Residue replacements in a minibinder designed against a Geobacillus EAL domain-containing protein

The target was an EAL domain-containing protein from Geobacillus.

Target sequence: MSLNVYPSTILHHEFKPFLKRVVERFPYIENRIVFELNETKEEEGIWKDGELKAAIELMRGYGFYIAIDDVGKGASTLQKIIELQPDYVKLDRYFAQGLAANEEKQKMVSLLASYCGRKMVLVLEGIEEEVDLAQAKLLRVPAAQGYLLGKPGKLT

Starting binder sequence: MDKQERKNKAFVAAHPDDGIALFEDDDPEMLAKDKYYAKLGENETPEEKKQGKAWVREVFEKQKKKYPELYKQ

The predicted pose of the binder on its target:
């Protein structure tokens, strides 16, 4: 299960009690939930707060995974990756569109894949063409998501 | 189990309504196909596009064989 959250959601005083109730009620939930952290312009600076990092570490202590979504939008995105060290880095569809024909996108995706290495899973979103999927594989991207890939049961 | 493999599986399991391709295959035959399709780019013919769709299915069939637990209902 994946859940979209904002930094303000995680820092809300009711969030920690909520997590505690979830873990107590559903003991099988460990390693089955990915919290997808989104950023709005109003919350752009909040990720620099040590409270957010501490809250994320608590969530990992419960066995939850953290993803940073919409990577590649805004300058603070790279700093967020460095500071939070998420489990997943979801790269914006801008980088997937025309990837096979765009050397500059290929260079950036390759750098991010190398940086993530085996510590963070780079996920390339918005794959719509098989040629771009092939290019992502050659760049050592570990995971891709998009309309071309559809639902697992629909690829008959 | 490898930490990345565990995270890859968890991501697929967390997104049951999405098609997610995992790329861990070092198979030389698949690498050759990856290079072939990446080079086509904008010059793909209708027949090459049909073959490309079959190649995408092959990627998923290998994934299903490697991680059968992700596709059980």
């Amino acid at each position: 299960m994946s859940l979209n959250v904002y930094p303000s959601t995680i820092l809300h005083h009711e969030f920690k009690p909520f997590l505690k109730r979830v873990v107590e009620r559903f003991p099988y939930i460990e390693n089955r939930i990915v919290f997808e952290l989104n950023e709005t312009k109003e919350e752009e600076g909040i990720w620099k707060d040590g409270e957010l990092k501490a809250a994320i570490e608590l969530m990992r202590g419960y066995g939850f995974y953290i993803a940073i979504d919409d990577v590649g939008k805004g300058a603070s995105t790279l700093q967020k990756i460095i500071e939070l060290q998420p489990d997943y880095v979801k790269l914006d569809r801008y980088f997937a569109q025309g990837l096979a024909a765009n050397e500059e996108k290929q260079k950036m995706v390759s750098l991010l894949a190398s940086y993530c290495g085996r510590k963070m899973v780079l996920v390339l979103e918005g794959i719509e063409e098989e040629v771009d999927l092939a290019q992502a594989k050659l760049l050592r991207v570990p995971a891709a998501q998009g309309y071309l890939l559809g639902k697992p049961g629909k690829l008959t | 189990m490898d930490k990345q493999e565990r995270k890859n599986k968890a991501f697929v399991a967390a997104h049951p309504d999405d098609g997610i391709a995992l790329f861990e295959d070092d198979d030389p035959e698949m690498l050759a196909k990856d290079k072939y399709y990446a080079k086509l780019g904008e010059n793909e013919t209708p027949e090459e596009k049909k073959q490309g769709k079959a190649w995408v299915r092959e990627v998923f069939e290998k994934q299903k064989k490697k991680y059968p637990e992700l596709y059980k209902q």

All structures and outcomes were computed, with each effect judged by comparing predicted interfaces, and none was measured.

The first step made the replacement K49N in helix 3 of the starting binder, which served as the template. K49 had formed salt bridges with target E129 and E130. The variant ranked far lower, and no reliable binding arrangement was found. Asparagine is short and neutral, so the loss probably reflected, in part, the removal of a positive charge from this acidic patch.

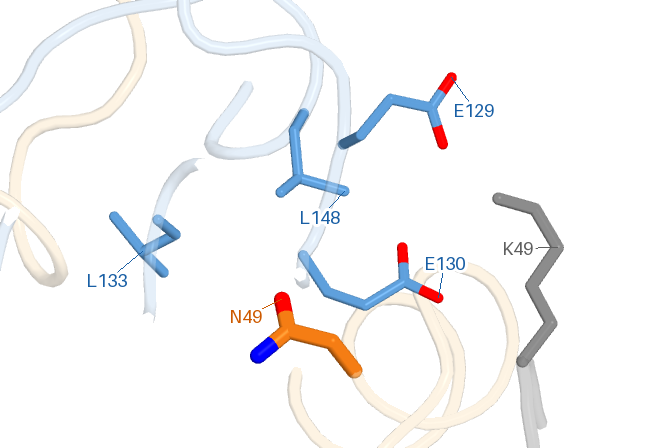
K49N overlaid on the template's pose near target E129 and E130, with the old side chain gray, the new one orange and target residues blue. Each close-up shows one of several predicted models, with close polar atoms joined by dashes; the text goes by what most predictions agree on, which may be fewer bonds.

G19V changed a glycine in the binder's strand that had grazed target A144, Q145, G146, L149 and G150. The result was a much poorer predicted binder that could not be placed confidently on the target. A branched side chain may not fit here, or the backbone may need a conformation that favors glycine.

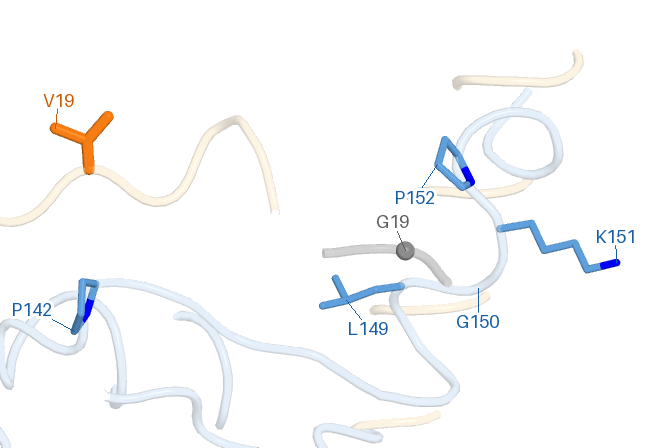
G19V overlaid on the template's pose, with target P142, L149, G150, K151 and P152.

A14Q+E29K combined replacements in helices 1 and 2. Binder A14 had rested against target M1 and V34 and shared a backbone hydrogen bond with S2, whereas E29 had no lasting target contact. Predicted affinity was far lower, and the binding mode became uncertain. Glutamine may have crowded a site suited to alanine, but the charge reversal at position 29 could also have contributed.

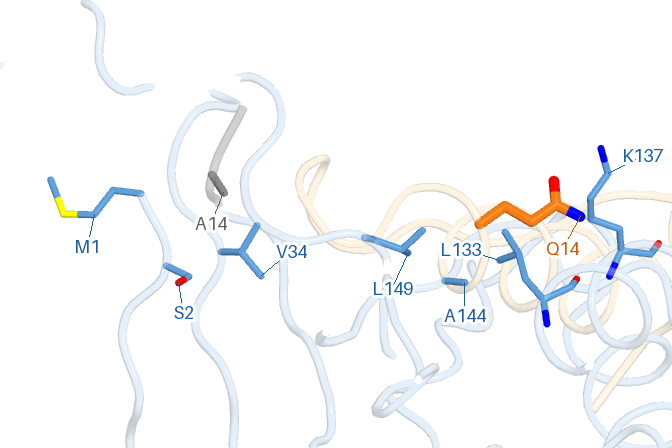
A14Q overlaid on the template's pose, with target residues including M1, S2 and V34.

K49D returned to the binder lysine that paired with target E129 and E130. This variant ranked far below the template and had no dependable pose. Aspartate would both remove the salt bridges and bring a negative charge toward the glutamates, although the similar result with asparagine suggested that repulsion was not needed to explain the loss.

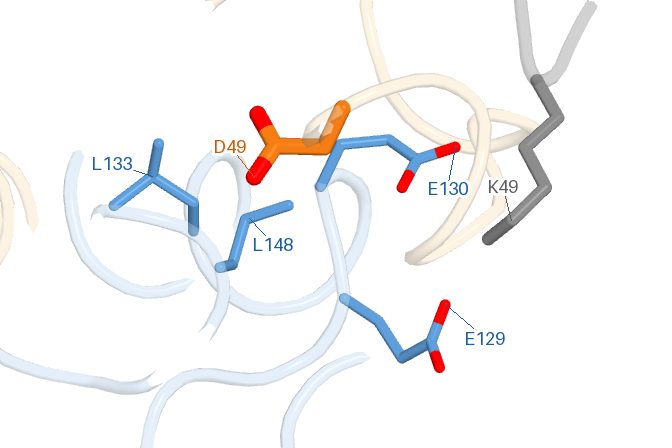
K49D overlaid on the template's pose, with target E129, E130, L133 and L148.

E42Q removed the charge from a binder loop residue that had only brushed target A101. The ranking was essentially unchanged, and the template was retained. Q42 settled against A101, while binder Q4 gained contact with target R118 and binder V56 with target E130. The charge at this peripheral position appeared to matter little.

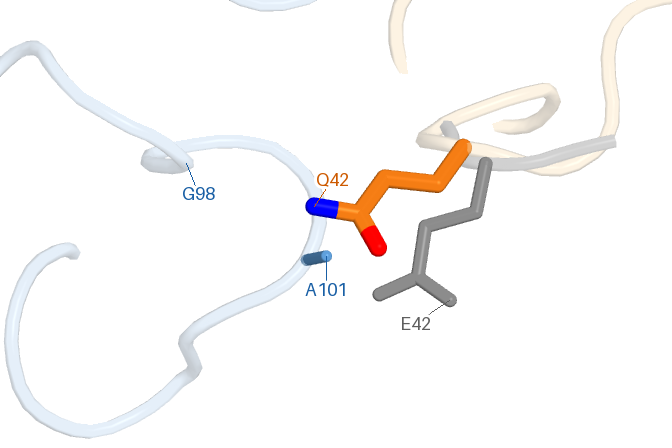
E42Q beside target G98 and A101.

In the same loop, E44K reversed the charge of a glutamate that had touched target E130 and lain close to the like charges of E129 and E130. Predicted affinity stayed about the same, so the replacement was not kept. K44 formed salt bridges with both glutamates, but binder K49 lost its own, and binder A38 lost contact with target Q135. One lysine seemed simply to have taken over from the other.

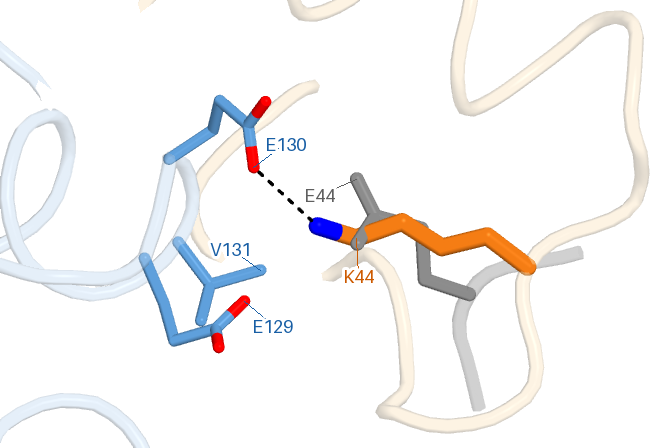
E44K with target E129, E130 and V131.

A21V enlarged a residue of the binder's strand that had shared a backbone hydrogen bond with target A144 and leaned against L149. The variant was a far poorer predicted binder, and its position on the target was unresolved. Valine generally suits strands, so the likelier difficulty was a lack of room where the two backbones met.

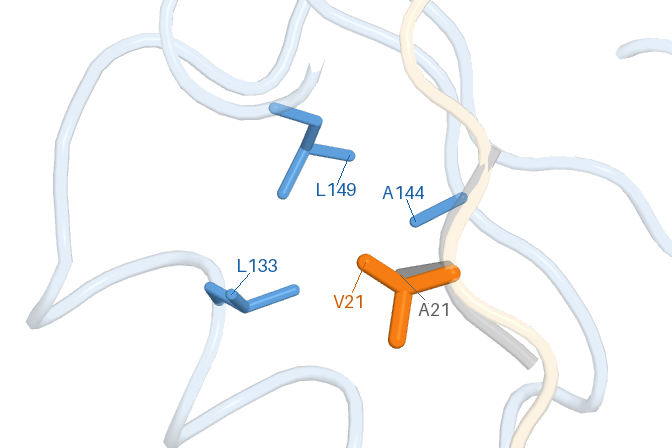
A21V with target L133, A144 and L149.

G52R placed a long, charged side chain in helix 3, where the binder's glycine had made only glancing contact with target E130. It ranked much lower, with no trustworthy model of the complex. Although arginine could in principle pair with E130, its bulk may have kept the helix from lying close to the target.

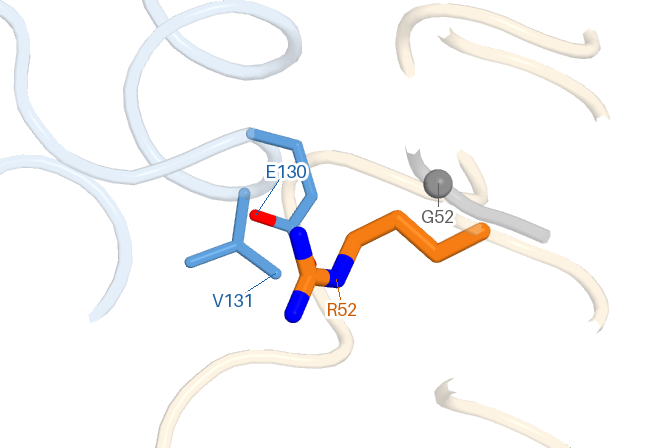
G52R overlaid on the template's pose near target E130 and V131.

K49L+V56T altered helix 3 at the lysine bridging to target E129 and E130 and at a valine nestled against target L133 and L148. Predicted affinity was lower. L49 made no persistent target contact, T56 only skimmed E130 and L133, and binder E44 and W55 lost contact with E130. Either the missing charge or the more polar threonine could have been responsible. The decline was milder than with N49 or D49, perhaps because leucine supports a helix better.

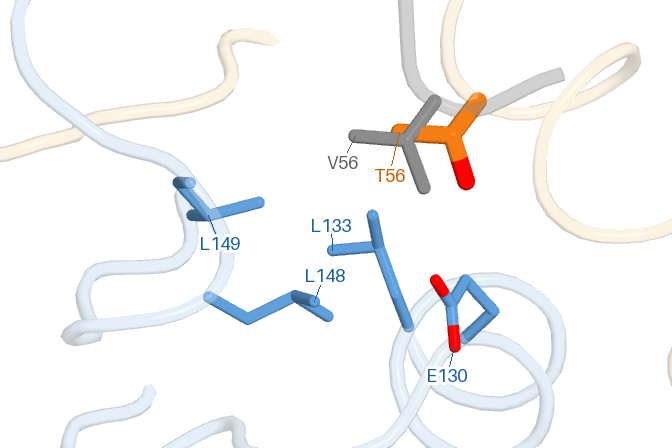
V56T with target E130, L133, L148 and L149.

W55Y exchanged one aromatic residue for another in helix 3, where the tryptophan had spread across target E130, L133, A134 and K137. The variant was a better predicted binder and became the template. Y55 kept only the contact with A134, while neighboring V56 gained one with target E130. The smaller ring may have let the helix seat more comfortably, but the contacts alone did not explain the gain.

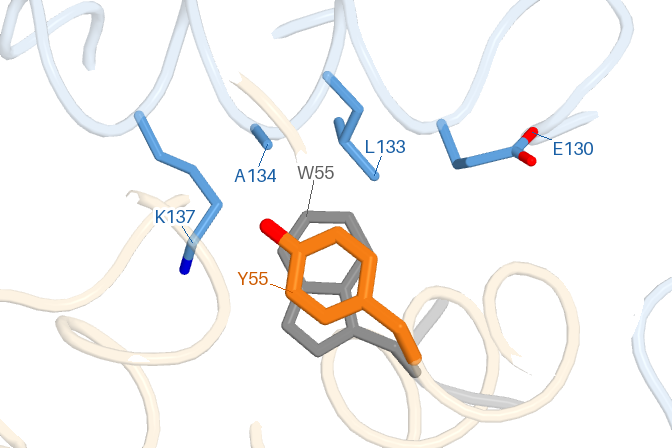
W55Y with target E130, L133, A134 and K137.

N8K lengthened a helix 1 residue that had scarcely reached target V121. It ranked higher than the W55Y template and was carried forward. K8 lay against target V121 and P142. Elsewhere, binder Q4 gained a hydrogen bond to the backbone of target G117, binder D17 met target K151, and binder D25 formed a salt bridge with target R118. Lysine's long aliphatic stem probably covered nonpolar surface better than asparagine, and its greater helix preference may also have helped.

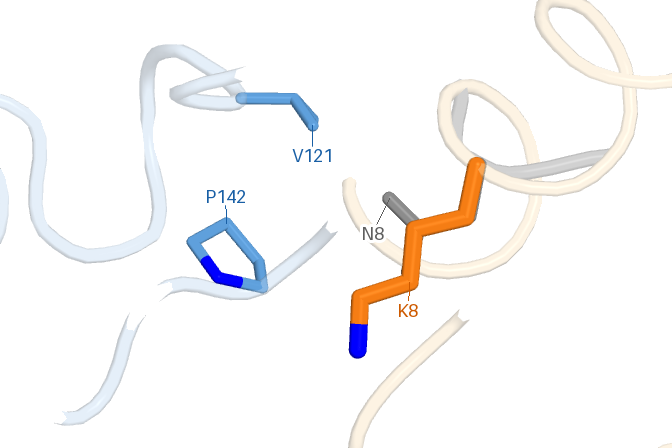
N8K with target V121 and P142.

F11Y added a hydroxyl to the helix 1 ring that sat against target Y88, K90 and V123. The ranking held about level, and the template kept F11. Y11 preserved those contacts and added hydrogen bonds to target K90 and Q145, while binder D17 lost its contact and salt bridge with target K151. That loss, or the cost of drawing polar groups out of water, may have offset the new bonds.

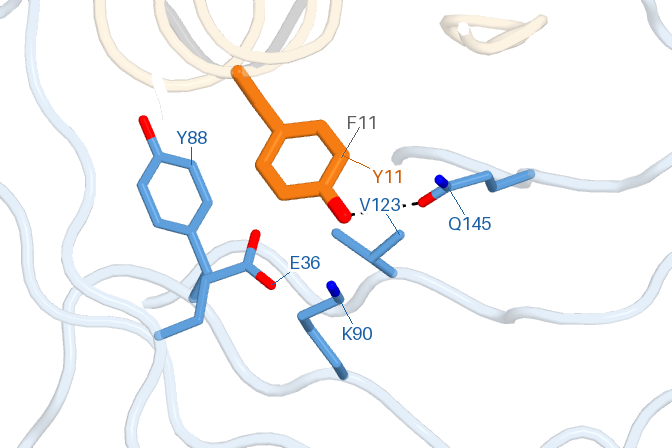
F11Y with target E36, Y88, K90, V123 and Q145.

D34A+Y55H changed helices 2 and 3. Binder D34 had touched target K137 and L138 and formed a salt bridge with K137, and Y55 had rested on target A134. Predicted affinity fell far below that of the template. A34 touched A134 and K137 without the charge pairing, and H55 held no stable target contact. Binder E44 drew away from target E129 and E130, and binder E24 gained a backbone hydrogen bond to K137. Losing the salt bridge and losing the tyrosine contact were both plausible causes and could not be separated.

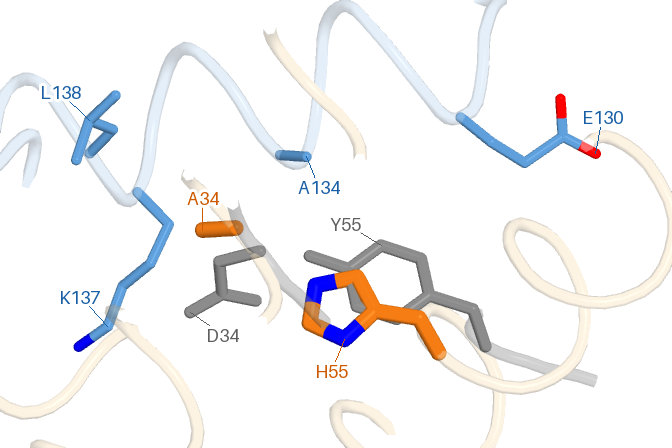
D34A+Y55H with target E130, A134, K137 and L138.

K7L+H15F introduced hydrophobic side chains in helix 1 and the following loop. Binder K7 had lain against target Y65, D87, Y88 and V121, with a salt bridge to D87, a backbone hydrogen bond to Y88 and a hydrogen bond to the K119 backbone. H15 had touched target S2 and hydrogen-bonded to E36. The pair gave a better predicted binder, which became the template.

L7 retained the packing and the bond to Y88, F15 covered target S2, V34 and E36, and binder K3 took over the bond to K119. Binder F11 gained a backbone hydrogen bond to Y88 but left K90, while binder K8 lost contact with V121 and binder A14 lost its bond to S2. Nonpolar packing apparently outweighed the lost polar interactions, although neither replacement could be credited alone.

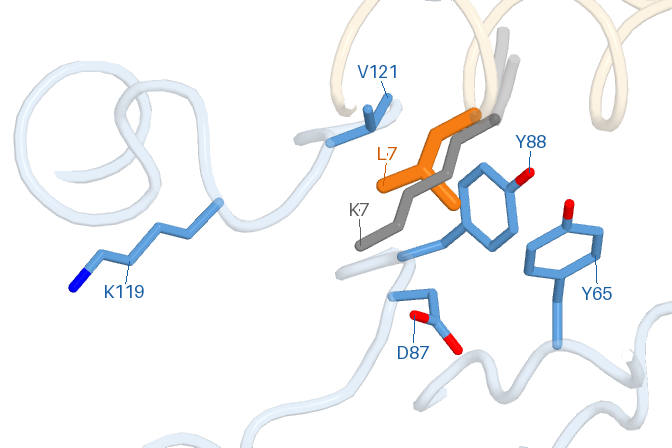
K7L with target Y65, D87, Y88, K119 and V121.

K3I+I20N replaced the binder lysine that now touched target K119 and bonded to its backbone, along with a strand isoleucine that lay against target A144 and paired with its backbone. The variant ranked far lower, and no convincing pose emerged. Isoleucine cannot make lysine's side-chain hydrogen bond, and asparagine is more polar and less suited to a strand, so either change may have been disruptive.

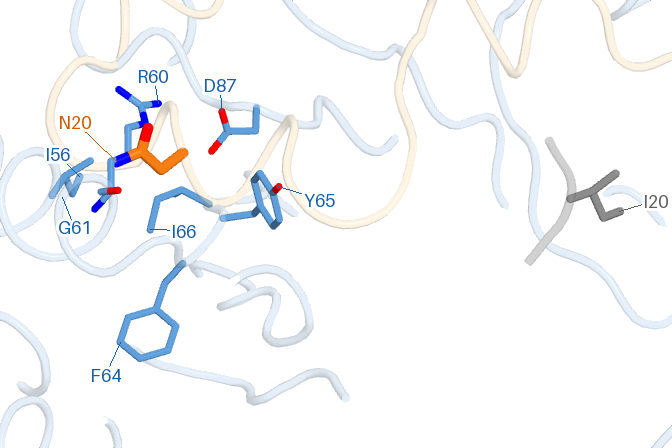
I20N overlaid on the template's pose, with target residues including R60, F64, Y65 and D87.

L7N+E42D changed the binder leucine seated among target Y65, D87, Y88 and V121 and the loop glutamate that by then rested on target A101. This was a poorer predicted binder. N7 kept only its contact and backbone bond with Y88, whereas D42 still touched A101. Binder K3 lost its hold on target K119, and contacts shifted around binder K8, F11 and G19. Reduced packing at position 7 was the likelier cause, given the earlier tolerance of E42Q, but it was not tested alone.

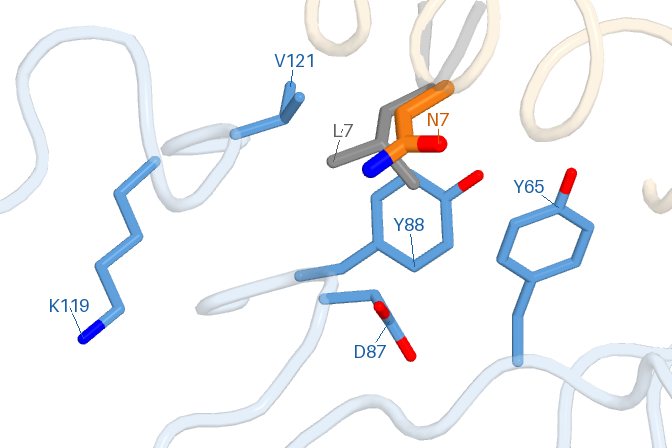
L7N with target Y65, D87, Y88, K119 and V121.

The best design overall carried K7L+N8K+H15F+W55Y. It ranked far higher than the starting binder and had a confidently predicted interface.

Final binder sequence: MDKQERLKKAFVAAFPDDGIALFEDDDPEMLAKDKYYAKLGENETPEEKKQGKAYVREVFEKQKKKYPELYKQ

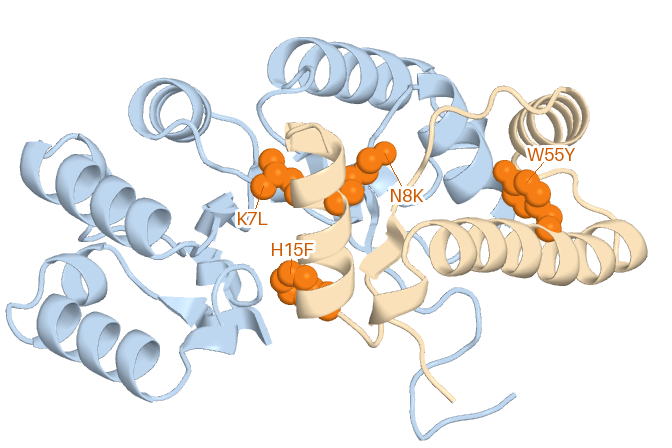
The final complex, with the target pale blue, the binder pale orange and side chains differing from the start shown as orange spheres.

The predictions favored nonpolar coverage from helix 1 and its adjoining loop: leucine at binder position 7 against target Y65, Y88 and V121, an aromatic ring at 11 against Y88 and V123, and phenylalanine at 15 near V34, with L7 and F15 tested as a pair. Lysine was preferred to asparagine at position 8, beside target P142, and tyrosine to tryptophan at 55, over target A134. A lysine at 49 or 44 suited target E129 and E130, but having both added nothing. Backbone pairing of binder I20 and L22 with target A144 and P142 held the middle of the final interface. Evidence from paired replacements also supported keeping binder K3, A14, I20, D34 and V56, though less conclusively. The predictions weighed most clearly against larger side chains at binder G19, A21 and G52, and against short polar or acidic residues at position 49.